Supplementary note: computed variants of an 83-residue minibinder against a fructose-specific phosphotransferase enzyme IIB component

Target, the fructose-specific phosphotransferase enzyme IIB component from Syntrophaceae (the sequence may be one domain of it): MNVVLVRVDNRLIHGQILEAWVPFLQAEGIVVADDGVASDFFRETVIRMAVPREIEVIVCSVADLSKNFPGAQSEGPRSIVLFGDAGAALRAHQGGFRFERLNLGNIYSEECVVSCTPSVQLDRKELDDVLSLLRAGVAIDLRRVPTDNPPDLQSILRKVGAGEEKRL

Binder, starting design: DEEAEREERLFREKLREVTEEVREEGTEYAREQLEVLRRAERQYEAETRGASAEERKRIAKRHYEFLEIFRAFFEKEVARLRQ

Backbone model:
């Protein structure tokens, strides 16, 4: 596959992806790498049915993604790879699936410690996973849709770090 | 118990209704979706094997909800494909 977007979205497939990212990237395929969906016939079926028939859908576990697609993927159908959380993206990266950029599209948490944008709210675990990806050299993109122009993540984290140091 | 049997009857009636709707469409897409419905039925039978009445009631409700979602997506895609 030719990976044109790697995105974290708690809801996996919904309107922002199908109506904005797919046409913008001219995507031909969507890969959902999620352990819960890969083991749940109904969730997999709903995902497959939510996507127009012309778009190829692959549903797999995080481990199977890394096993079947090691390294950078730059040949074949133009594909969007979706994870349900940053931890899954980190595990895929550690398992050998390589990507230079990760889009954080929708992440909501009741225990948010960093609000990057209105749609990207990180709890402690999610923040730690994102920081691990940054240390691994993965750039973070905060666009909800292709036309967004949010502040970059490192600017946001610098402001939060300064605030946290004062509180300590 | 009576509540679990009622929910199971509702599920089976819905499954027959949705299956007939899909079969009547008659397209290649519809034939593919008949296999999805057969897999859904096998999943239901596997989940309910040896299940308590309370579990069967919960499983029947969950599968009924799946069939409502399936039908909505099926009808939307059929309409889109006809264009």
């Amino acid at each position: 596959m030719n990976v044109v977007l790697v995105r974290v979205d708690n809801r996996l497939i919904h309107g922002q992806i199908l109506e904005a990212w797919v046409p913008f990237l001219q995507a031909e395929g969507i890969v959902v790498a999620d352990d819960g969906v890969a083991s749940d016939f109904f969730r997999e079926t709903v995902i497959r049915m939510a996507v127009p028939r012309e778009i190829e859908v692959i549903v797999c576990s995080v481990a199977d993604l890394s096993k079947n697609f090691p390294g950078a993927q730059s040949e074949g159908p133009r594909s969007i790879v979706l994870f349900g959380d940053a931890g899954a993206a980190l595990r895929a990266h550690q398992g050998g699936f390589r990507f230079e950029r990760l889009n954080l599209g929708n992440i909501y948490s009741e225990e948010c410690v960093v609000s990057c944008t209105p749609s990207v709210q990180l709890d402690r675990k999610e923040l730690d996973d994102v920081l691990s990806l940054l240390r691994a050299g993965v750039a973070i993109d905060l666009r909800r849709v292709p036309t967004d122009n949010p502040p970059d993540l490192q600017s946001i984290l610098r402001k939060v770090g300064a605030g946290e140091e004062k509180r300590l | 118990d009576e509540e679990a049997e009622r929910e199971e009857r509702l599920f089976r009636e819905k499954l027959r209704e949705v299956t007939e709707e899909v079969r009547e469409e008659g397209t290649e897409y519809a034939r593919e979706q008949l296999e999805v419905l057969r897999r859904a039925e096998r999943q239901y039978e596997a989940e309910t094997r040896g299940a308590s009445a309370e579990e069967r009631k919960r499983i029947a409700k969950r599968h009924y909800e799946f069939l409502e979602i399936f039908r909505a997506f099926f009808e939307k895609e059929v309409a889109r494909l006809r264009q």

The target site combined a greasy helical surface with a polar loop. Phe41, Phe42, Thr45, Val46, Met49 and Ala50 of the target lay in helices, and Val51, Pro52, Arg53 and Glu54 followed in loops. The binder met this site with its second and third helices. On helix 2, binder Tyr29 packed on target Arg53, binder Glu32 formed a salt bridge with the same arginine, and binder Arg39 and Ala40 lay against target Phe41. On helix 3, binder Arg62, His63 and Phe66 covered target Phe42, while Ile69, Phe70 and Phe73 continued along Val46, Met49 and Ala50. At the loop end, the side chain of binder Glu77 hydrogen-bonded to the backbone of target Arg53, and binder Arg80 packed on Pro52 and paired with Glu54.

The structures and binding outcomes in this note all came from models; none was measured. Whether any of these designs binds in reality is unknown. Each variant was compared with the parent, meaning the best design up to that point.

Variant 1. The mutation R16A replaced a long, charged residue on helix 1 of the binder with a small, neutral one. Arg16 had made no lasting contact with the target. With R16A applied, predicted binding was presumably maintained, and the parent was kept with its arginine. Ala16 made no lasting contact either. The likely reason is simply that this position faced away from the site.

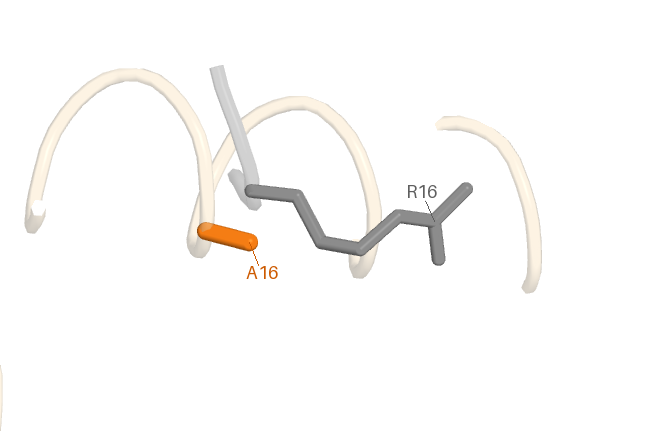
Close-up of R16A, with the old side chain in gray and the new one in orange; target residues would be blue, but none was close enough to be drawn. In every panel, a dashed line is a polar contact in that particular model; the text counts only contacts that most of the models share.

Variant 2. Two mutations on helix 2 were made together, V36L and E47V. Val36 had touched target Phe41 and Thr45 only lightly, and Glu47 had not engaged the target. Tagged V36L and E47V, the binder was predicted to bind the target much less readily, and neither change was kept. The model could not place this variant with confidence, so its contacts could not be read. The pair was not separated, and the cause remains open.

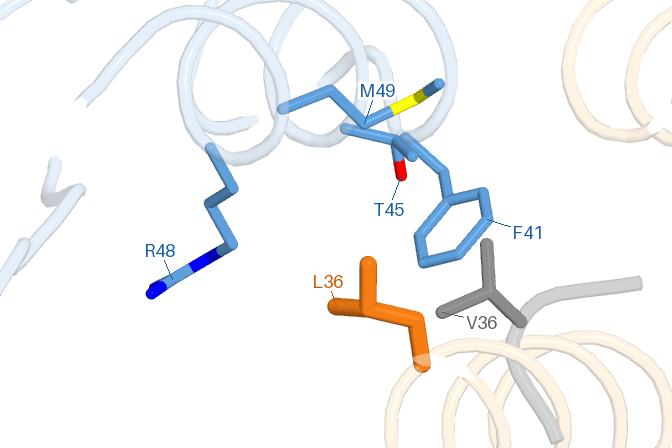
Close-up of V36L, with target residues Phe41, Thr45, Arg48 and Met49.

Variant 3. The mutation F74V shortened an aromatic residue on helix 3. Phe74 had made only slight contact with target Met49. My guess is that F74V strongly weakened binding, as the prediction had it, and the parent stood. Val74 no longer reached the target steadily. Contacts elsewhere also went: Ile69 left Val46, and Glu77 lost its hydrogen bond to the backbone of Arg53. The loss of aromatic bulk may have disturbed how helix 3 sat, since the direct contact was too slight to explain so large an effect.

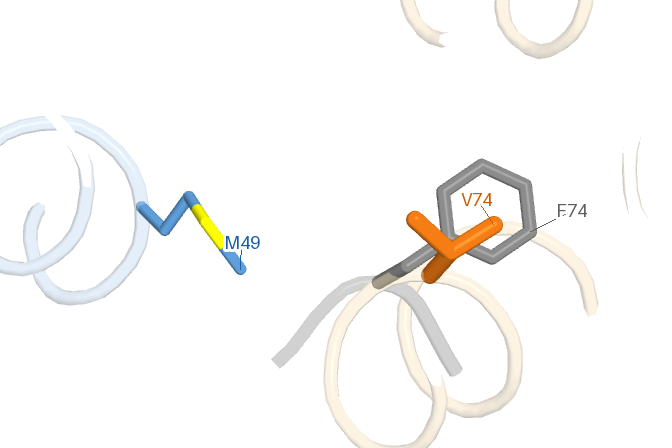
Close-up of F74V, with target residue Met49.

Variant 4. The mutation Q33K exchanged a neutral polar residue on helix 2 for a longer, positively charged one. Gln33 had only grazed target Met49. Q33K appeared beneficial to predicted binding, by a clear margin, and was carried forward into a new parent. Lys33 now packed firmly on Met49. A plausible reason is that the long hydrocarbon part of lysine offered more surface to the methionine than glutamine did.

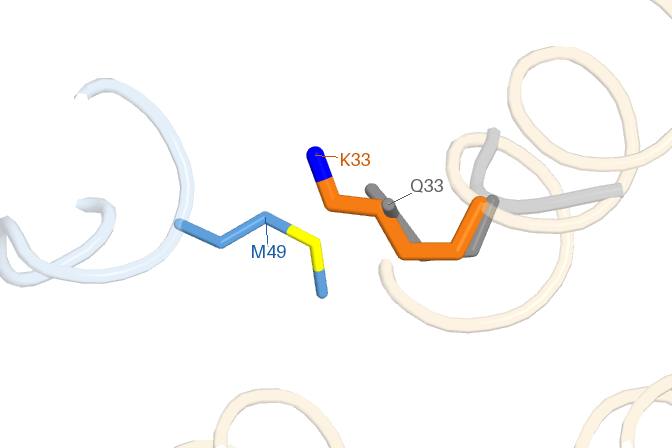
Close-up of Q33K, with target residue Met49.

Variant 5. The mutation F73W put a larger aromatic residue on helix 3. In the parent, Phe73 packed on target Val46, Met49 and Ala50, in the middle of the greasy surface. The consequence of F73W was strongly weakened binding in the prediction, and Phe73 was retained. No trustworthy placement was obtained, so no new contacts could be assigned. Tryptophan may have been too bulky for this closely packed spot.

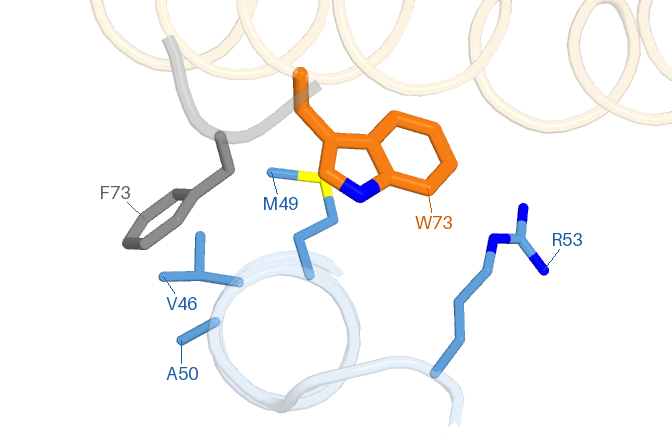
Close-up of F73W, with target residues Val46, Met49, Ala50 and Arg53.

Variant 6. The mutation K33P returned to position 33 on helix 2, where Lys33 packed on target Met49. With K33P applied, predicted binding was presumably reduced, and by a large amount; the parent kept its lysine. Pro33 held no steady contact. Binder Tyr29 and Glu32 let go of target Arg53, and Ala40 let go of Phe41. Arg31 gained a hydrogen bond to the backbone of target Arg48 and packed on that residue, and Arg62 gained a salt bridge with Asp40, but these did not compensate. Proline disfavors the middle of a helix, which probably accounts for the spread of the losses.

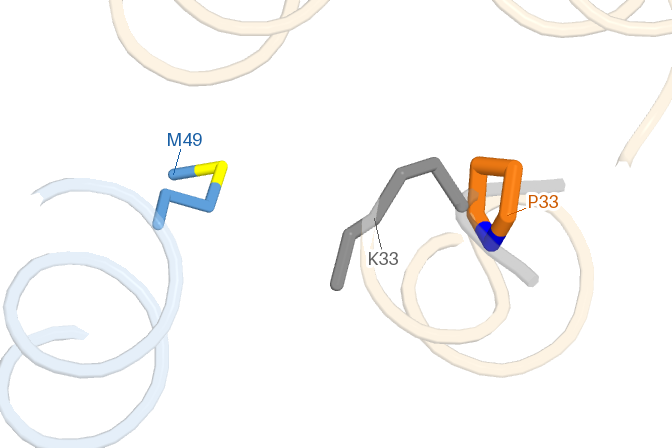
Close-up of K33P, with target residue Met49.

Variant 7. The mutation R80Y replaced a charged residue near the end of helix 3 with an aromatic one. Arg80 had packed on target Pro52 and formed a salt bridge with Glu54. Tagged R80Y, the binder was predicted to bind the target far less readily, and the parent was unchanged. Tyr80 made no steady contact. Glu77 also lost its hydrogen bond to the backbone of Arg53, and Ala40 its packing on Phe41. Tyrosine carries no positive charge to pair with Glu54, which is a likely part of the reason.

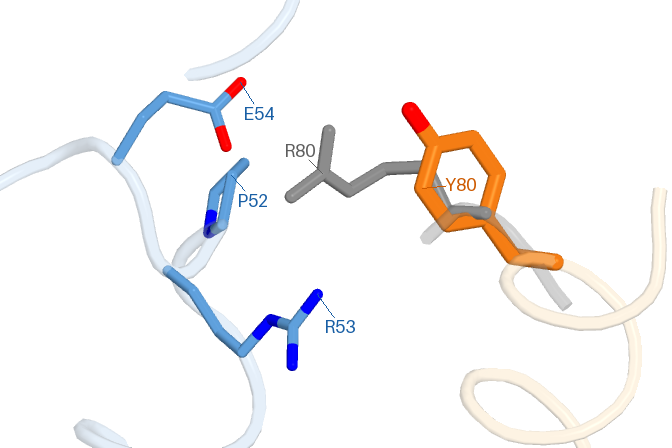
Close-up of R80Y, with target residues Pro52, Arg53 and Glu54.

Variant 8. Two mutations on helix 3 were combined, F73A and L81F. Phe73 had packed on target Val46, Met49 and Ala50, whereas Leu81 had only brushed Arg53 and Glu54. My guess is that F73A and L81F together weakened binding, a plain loss in the prediction, and neither was carried forward. Ala73 kept only Met49, and Phe81 still did no more than brush Arg53. The salt bridge from binder Glu32 to Arg53 was also gone. The smaller alanine probably left the greasy surface less well covered, though the two mutations were not tested apart.

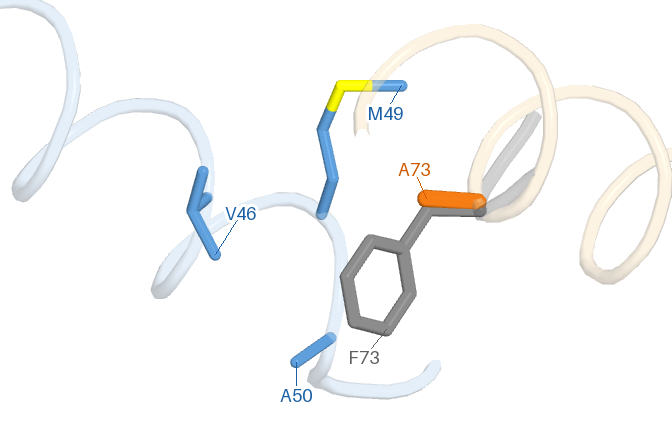
Close-up of F73A, with target residues Val46, Met49 and Ala50.

Variant 9. The mutation F70R introduced a positive charge on helix 3, where Phe70 had packed on target Met49. F70R appeared strongly detrimental to predicted binding, and the phenylalanine stayed. The binder was now modelled in a different pose, with Arg70 in a salt bridge with target Glu56, hydrogen-bonded to the backbone of Val57 and packed on Ile58. A charged side chain is poorly suited to a greasy methionine, which may be why the original arrangement was abandoned.

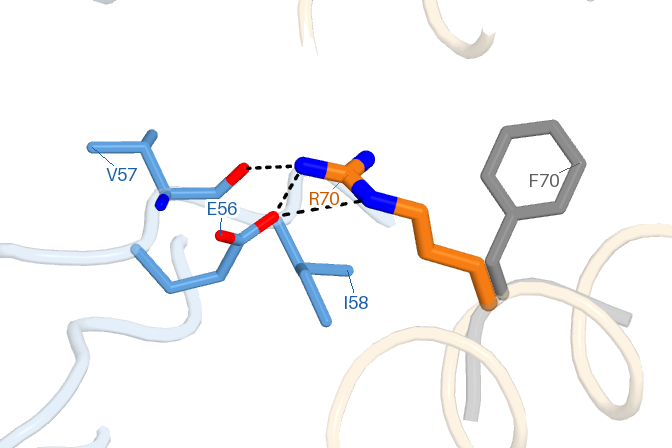
Close-up of F70R, with the old binder laid onto the new pose and target residues Glu56, Val57 and Ile58.

Variant 10. The mutation R80M tested a flexible, uncharged residue at position 80, where Arg80 packed on target Pro52 and paired with Glu54. The consequence of R80M was strongly weakened binding in the prediction, and Arg80 was retained. Met80 held no steady contact. Glu77 again lost its hydrogen bond to the backbone of Arg53, and Ala40 left Phe41, while Arg62 gained a salt bridge with Asp40. As with tyrosine, the missing positive charge is the simplest explanation.

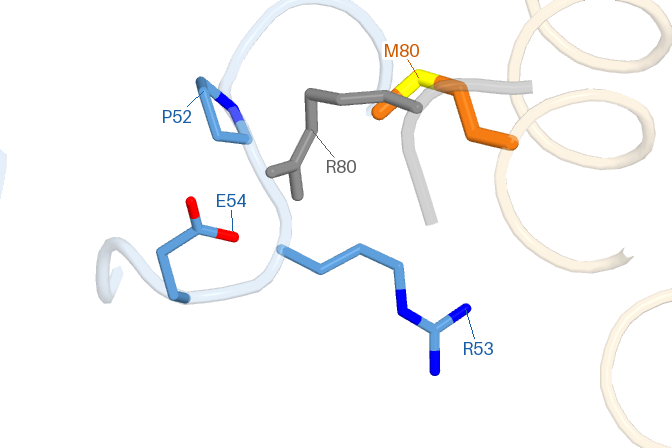
Close-up of R80M, with target residues Pro52, Arg53 and Glu54.

Variant 11. The mutation Y29H replaced one ring with a smaller, more polar one on helix 2, where Tyr29 packed on target Arg53. With Y29H applied, predicted binding was presumably reduced, plainly though not drastically, and the parent was kept. His29 still packed on Arg53 and added a hydrogen bond to it. Around it, however, Lys33 left Met49 and came close to the like-charged Arg53, and Ala40 left Phe41. Glu77 exchanged its backbone hydrogen bond for a salt bridge with Arg53, and Arg62 paired with Asp40. The contacts of His29 do not explain the loss; the displaced lysine may.

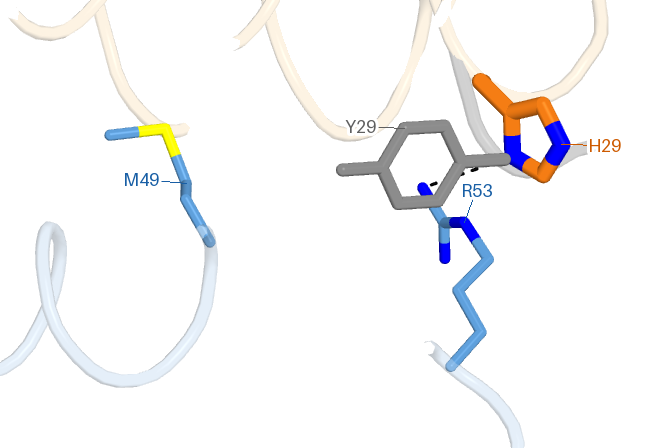
Close-up of Y29H, with target residues Met49 and Arg53.

Variant 12. Two mutations on helix 3 were made together, F66M and R80V. Phe66 had packed on target Phe42 and Thr45, and Arg80 on Pro52 with a salt bridge to Glu54. Tagged F66M and R80V, the binder was predicted to bind the target less readily, and both changes were dropped. The pose shifted. Met66 packed on Phe42, Arg43 and Val46, and binder Val36 gained Phe41, Phe42 and Thr45, but Val80 touched nothing steadily. Tyr29 and Glu32 both lost Arg53, and Ala40 lost Phe41. The lost charge at position 80 probably contributed, although the pair leaves the share of each mutation unknown.

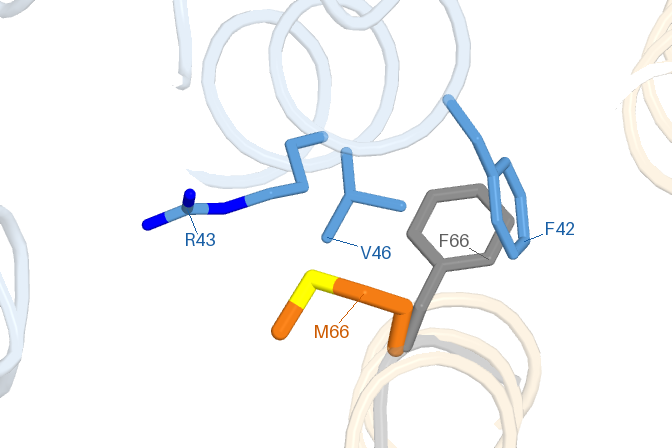
Close-up of F66M, with the old binder laid onto the new pose and target residues Phe42, Arg43 and Val46.

Variant 13. The mutation E32Y removed a negative charge from helix 2, where Glu32 formed a salt bridge with target Arg53. My guess is that E32Y greatly weakened binding, in line with the prediction, and Glu32 was retained. The model gave no reliable placement, so nothing can be said of what Tyr32 touched. Loss of the charge that paired with Arg53 is the likely reason.

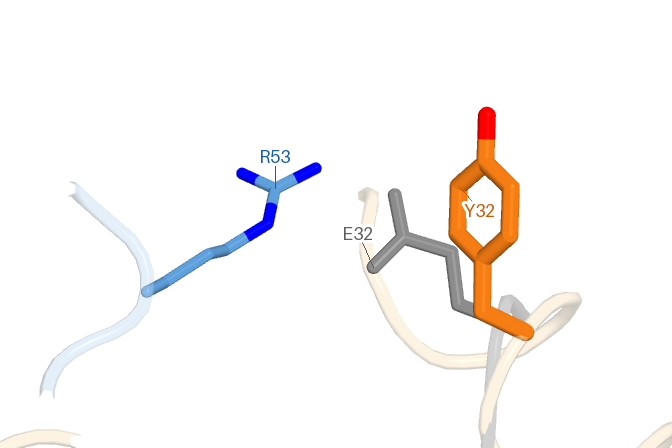
Close-up of E32Y, with the variant laid onto the parent's pose and target residue Arg53.

Variant 14. The mutations E28Y and E32I removed two negative charges from helix 2 at once. In the parent, Glu28 and Glu32 both formed salt bridges with target Arg53. E28Y and E32I together appeared strongly detrimental to predicted binding, and neither was kept. Once more the placement was too uncertain to read contacts from. The arginine was presumably left without its acidic partners on this helix, but the pair does not show how much each glutamate mattered.

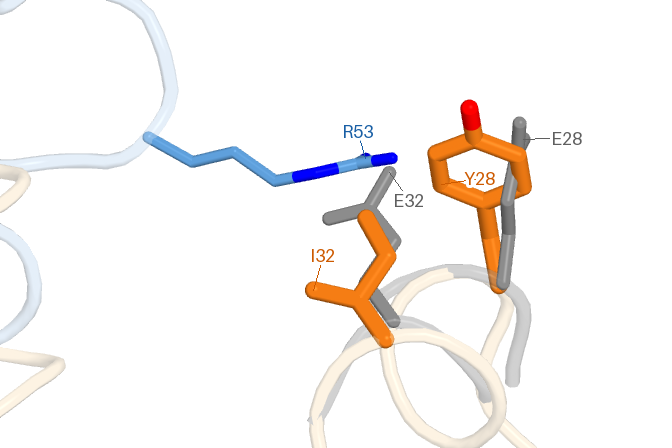
Close-up of E32I and E28Y, with the variant laid onto the parent's pose and target residue Arg53.

Variant 15. The mutations E28R and H63E changed charge on both helices. Glu28 had paired with target Arg53, and His63 had packed on Phe42. The consequence of E28R and H63E was strongly weakened binding in the prediction, and the parent stood. The pose shifted. Arg28 made no steady contact, while Glu63 formed a salt bridge with target Arg43 but sat near the like-charged Asp40. Tyr29 and Glu32 lost Arg53; Val36 gained Phe41 and Thr45, and Ala40 moved from Phe41 to Phe42. Placing a positive charge at position 28, facing Arg53, was probably unfavorable, but the two mutations were not separated.

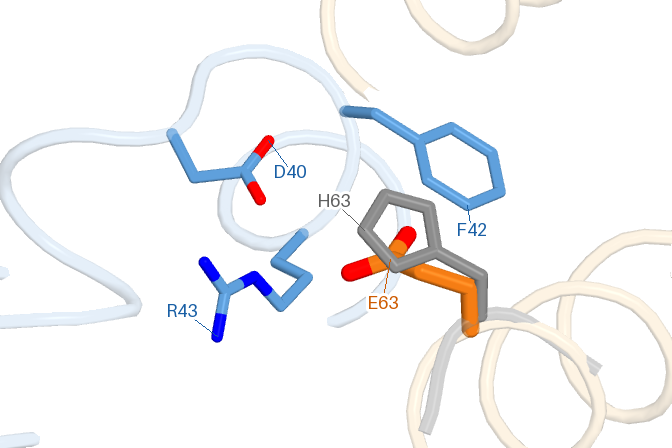
Close-up of H63E, with the old binder laid onto the new pose and target residues Asp40, Phe42 and Arg43.

Variant 16. The mutations R62I and F74L both fell on helix 3. Arg62 had packed on target Phe42, and Phe74 had lightly touched Met49. With R62I and F74L applied, predicted binding was presumably reduced, again by a large amount, and both original residues were kept. The modelled placement was not dependable, so the new contacts are unknown. Nothing in the variant shows which mutation did the harm.

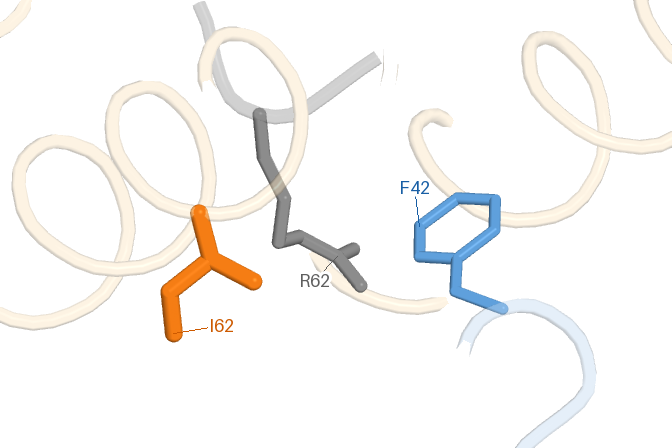
Close-up of R62I, with target residue Phe42.

Variant 17. The mutations Q43Y on helix 2 and F73L on helix 3 were made together. Gln43 had packed on target Phe41, and Phe73 on Val46, Met49 and Ala50. Tagged Q43Y and F73L, the binder was predicted to bind the target more readily, by a clear margin, and both mutations entered the new parent. Tyr43 packed on Phe42 as well as Phe41, Leu73 kept all three of its predecessor's contacts, and Phe66 gained Phe41. The added aromatic surface of tyrosine beside two phenylalanines is a plausible reason, but the improvement cannot be assigned to either mutation alone.

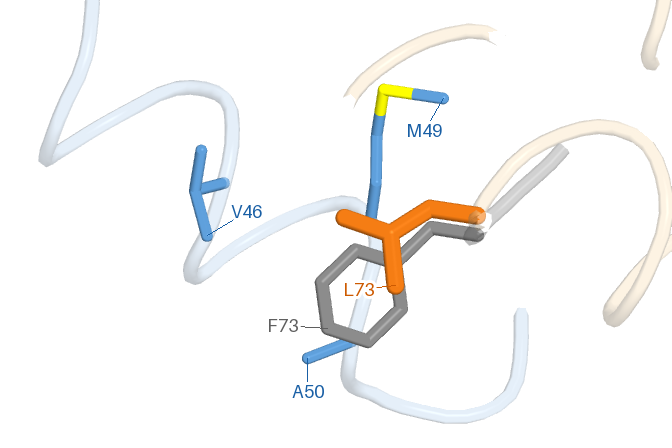
Close-up of F73L, with target residues Val46, Met49 and Ala50.

Variant 18. The mutation E77K reversed a charge on helix 3. Glu77 had packed on target Pro52 and hydrogen-bonded through its side chain to the backbone of Arg53, despite lying near the like-charged Glu54. My guess is that E77K strongly weakened binding, as predicted, and Glu77 was retained. Lys77 only skimmed Pro52 and Arg53. Arg80 lost both Pro52 and Glu54, and Ile69 lost Val46. A second positive charge beside Arg53 was probably unwelcome.

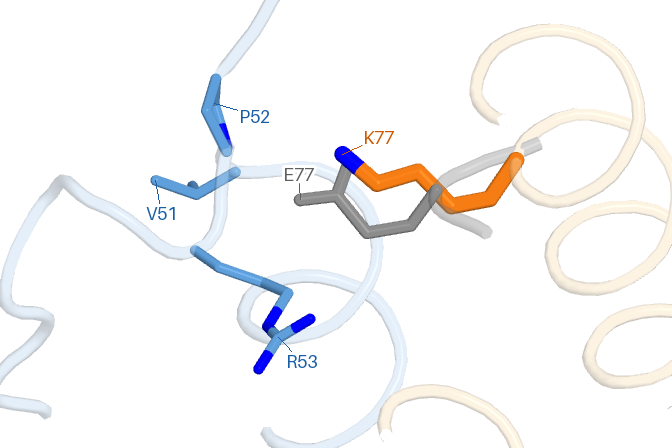
Close-up of E77K, with target residues Val51, Pro52 and Arg53.

The best design overall was therefore the parent from variant 17, which carried Q33K, Q43Y and F73L. Its predicted binding was far better than that of the starting design, and its interface was modelled with confidence.

Final binder: DEEAEREERLFREKLREVTEEVREEGTEYAREKLEVLRRAERYYEAETRGASAEERKRIAKRHYEFLEIFRALFEKEVARLRQ

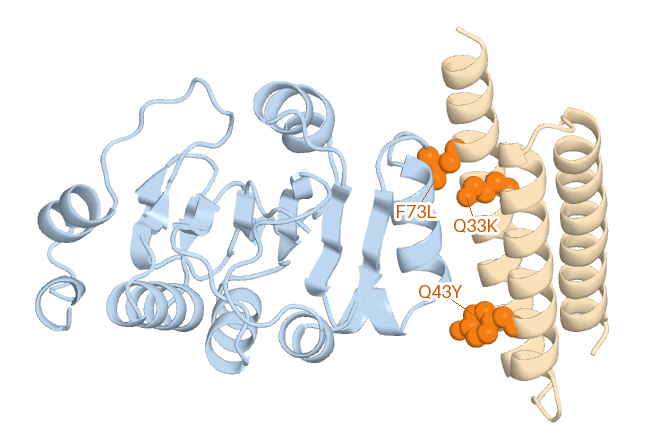
The whole final complex, with the target in pale blue, the binder in pale orange, and the side chains that differ from the start as orange spheres.

Taken together, the predictions favor a binder that meets this target with greasy side chains along its helices and with charges matched to its loop. Against Phe41 and Phe42, they favor broad, largely aromatic cover from positions 43 and 66, supported by Arg62 and His63; the evidence for Tyr43 comes from a paired change. Against Val46, Met49 and Ala50, position 73 seems to want a greasy residue of middling size. Tryptophan fared badly there and alanine did so alongside another mutation, while leucine was part of an improvement. Position 70 should stay greasy, and position 33 suits a long lysine but not a helix-disrupting proline. Phe74 is best left alone, although its direct contact is slight.

At the loop, target Arg53 favors acidic partners. Glu32 is the better supported of the two on helix 2, because Glu28 was changed only in pairs. Glu77 should also remain acidic, and Tyr29 was preferred to histidine. Target Glu54 favors Arg80, since every uncharged replacement there accompanied a loss, one of them in a pair. What to avoid follows from this: positive charge facing Arg53, charge set against Met49, and reliance on a new contact as proof of progress. The salt bridge from binder Arg62 to Asp40, for example, appeared in several variants that were nonetheless predicted to bind less well.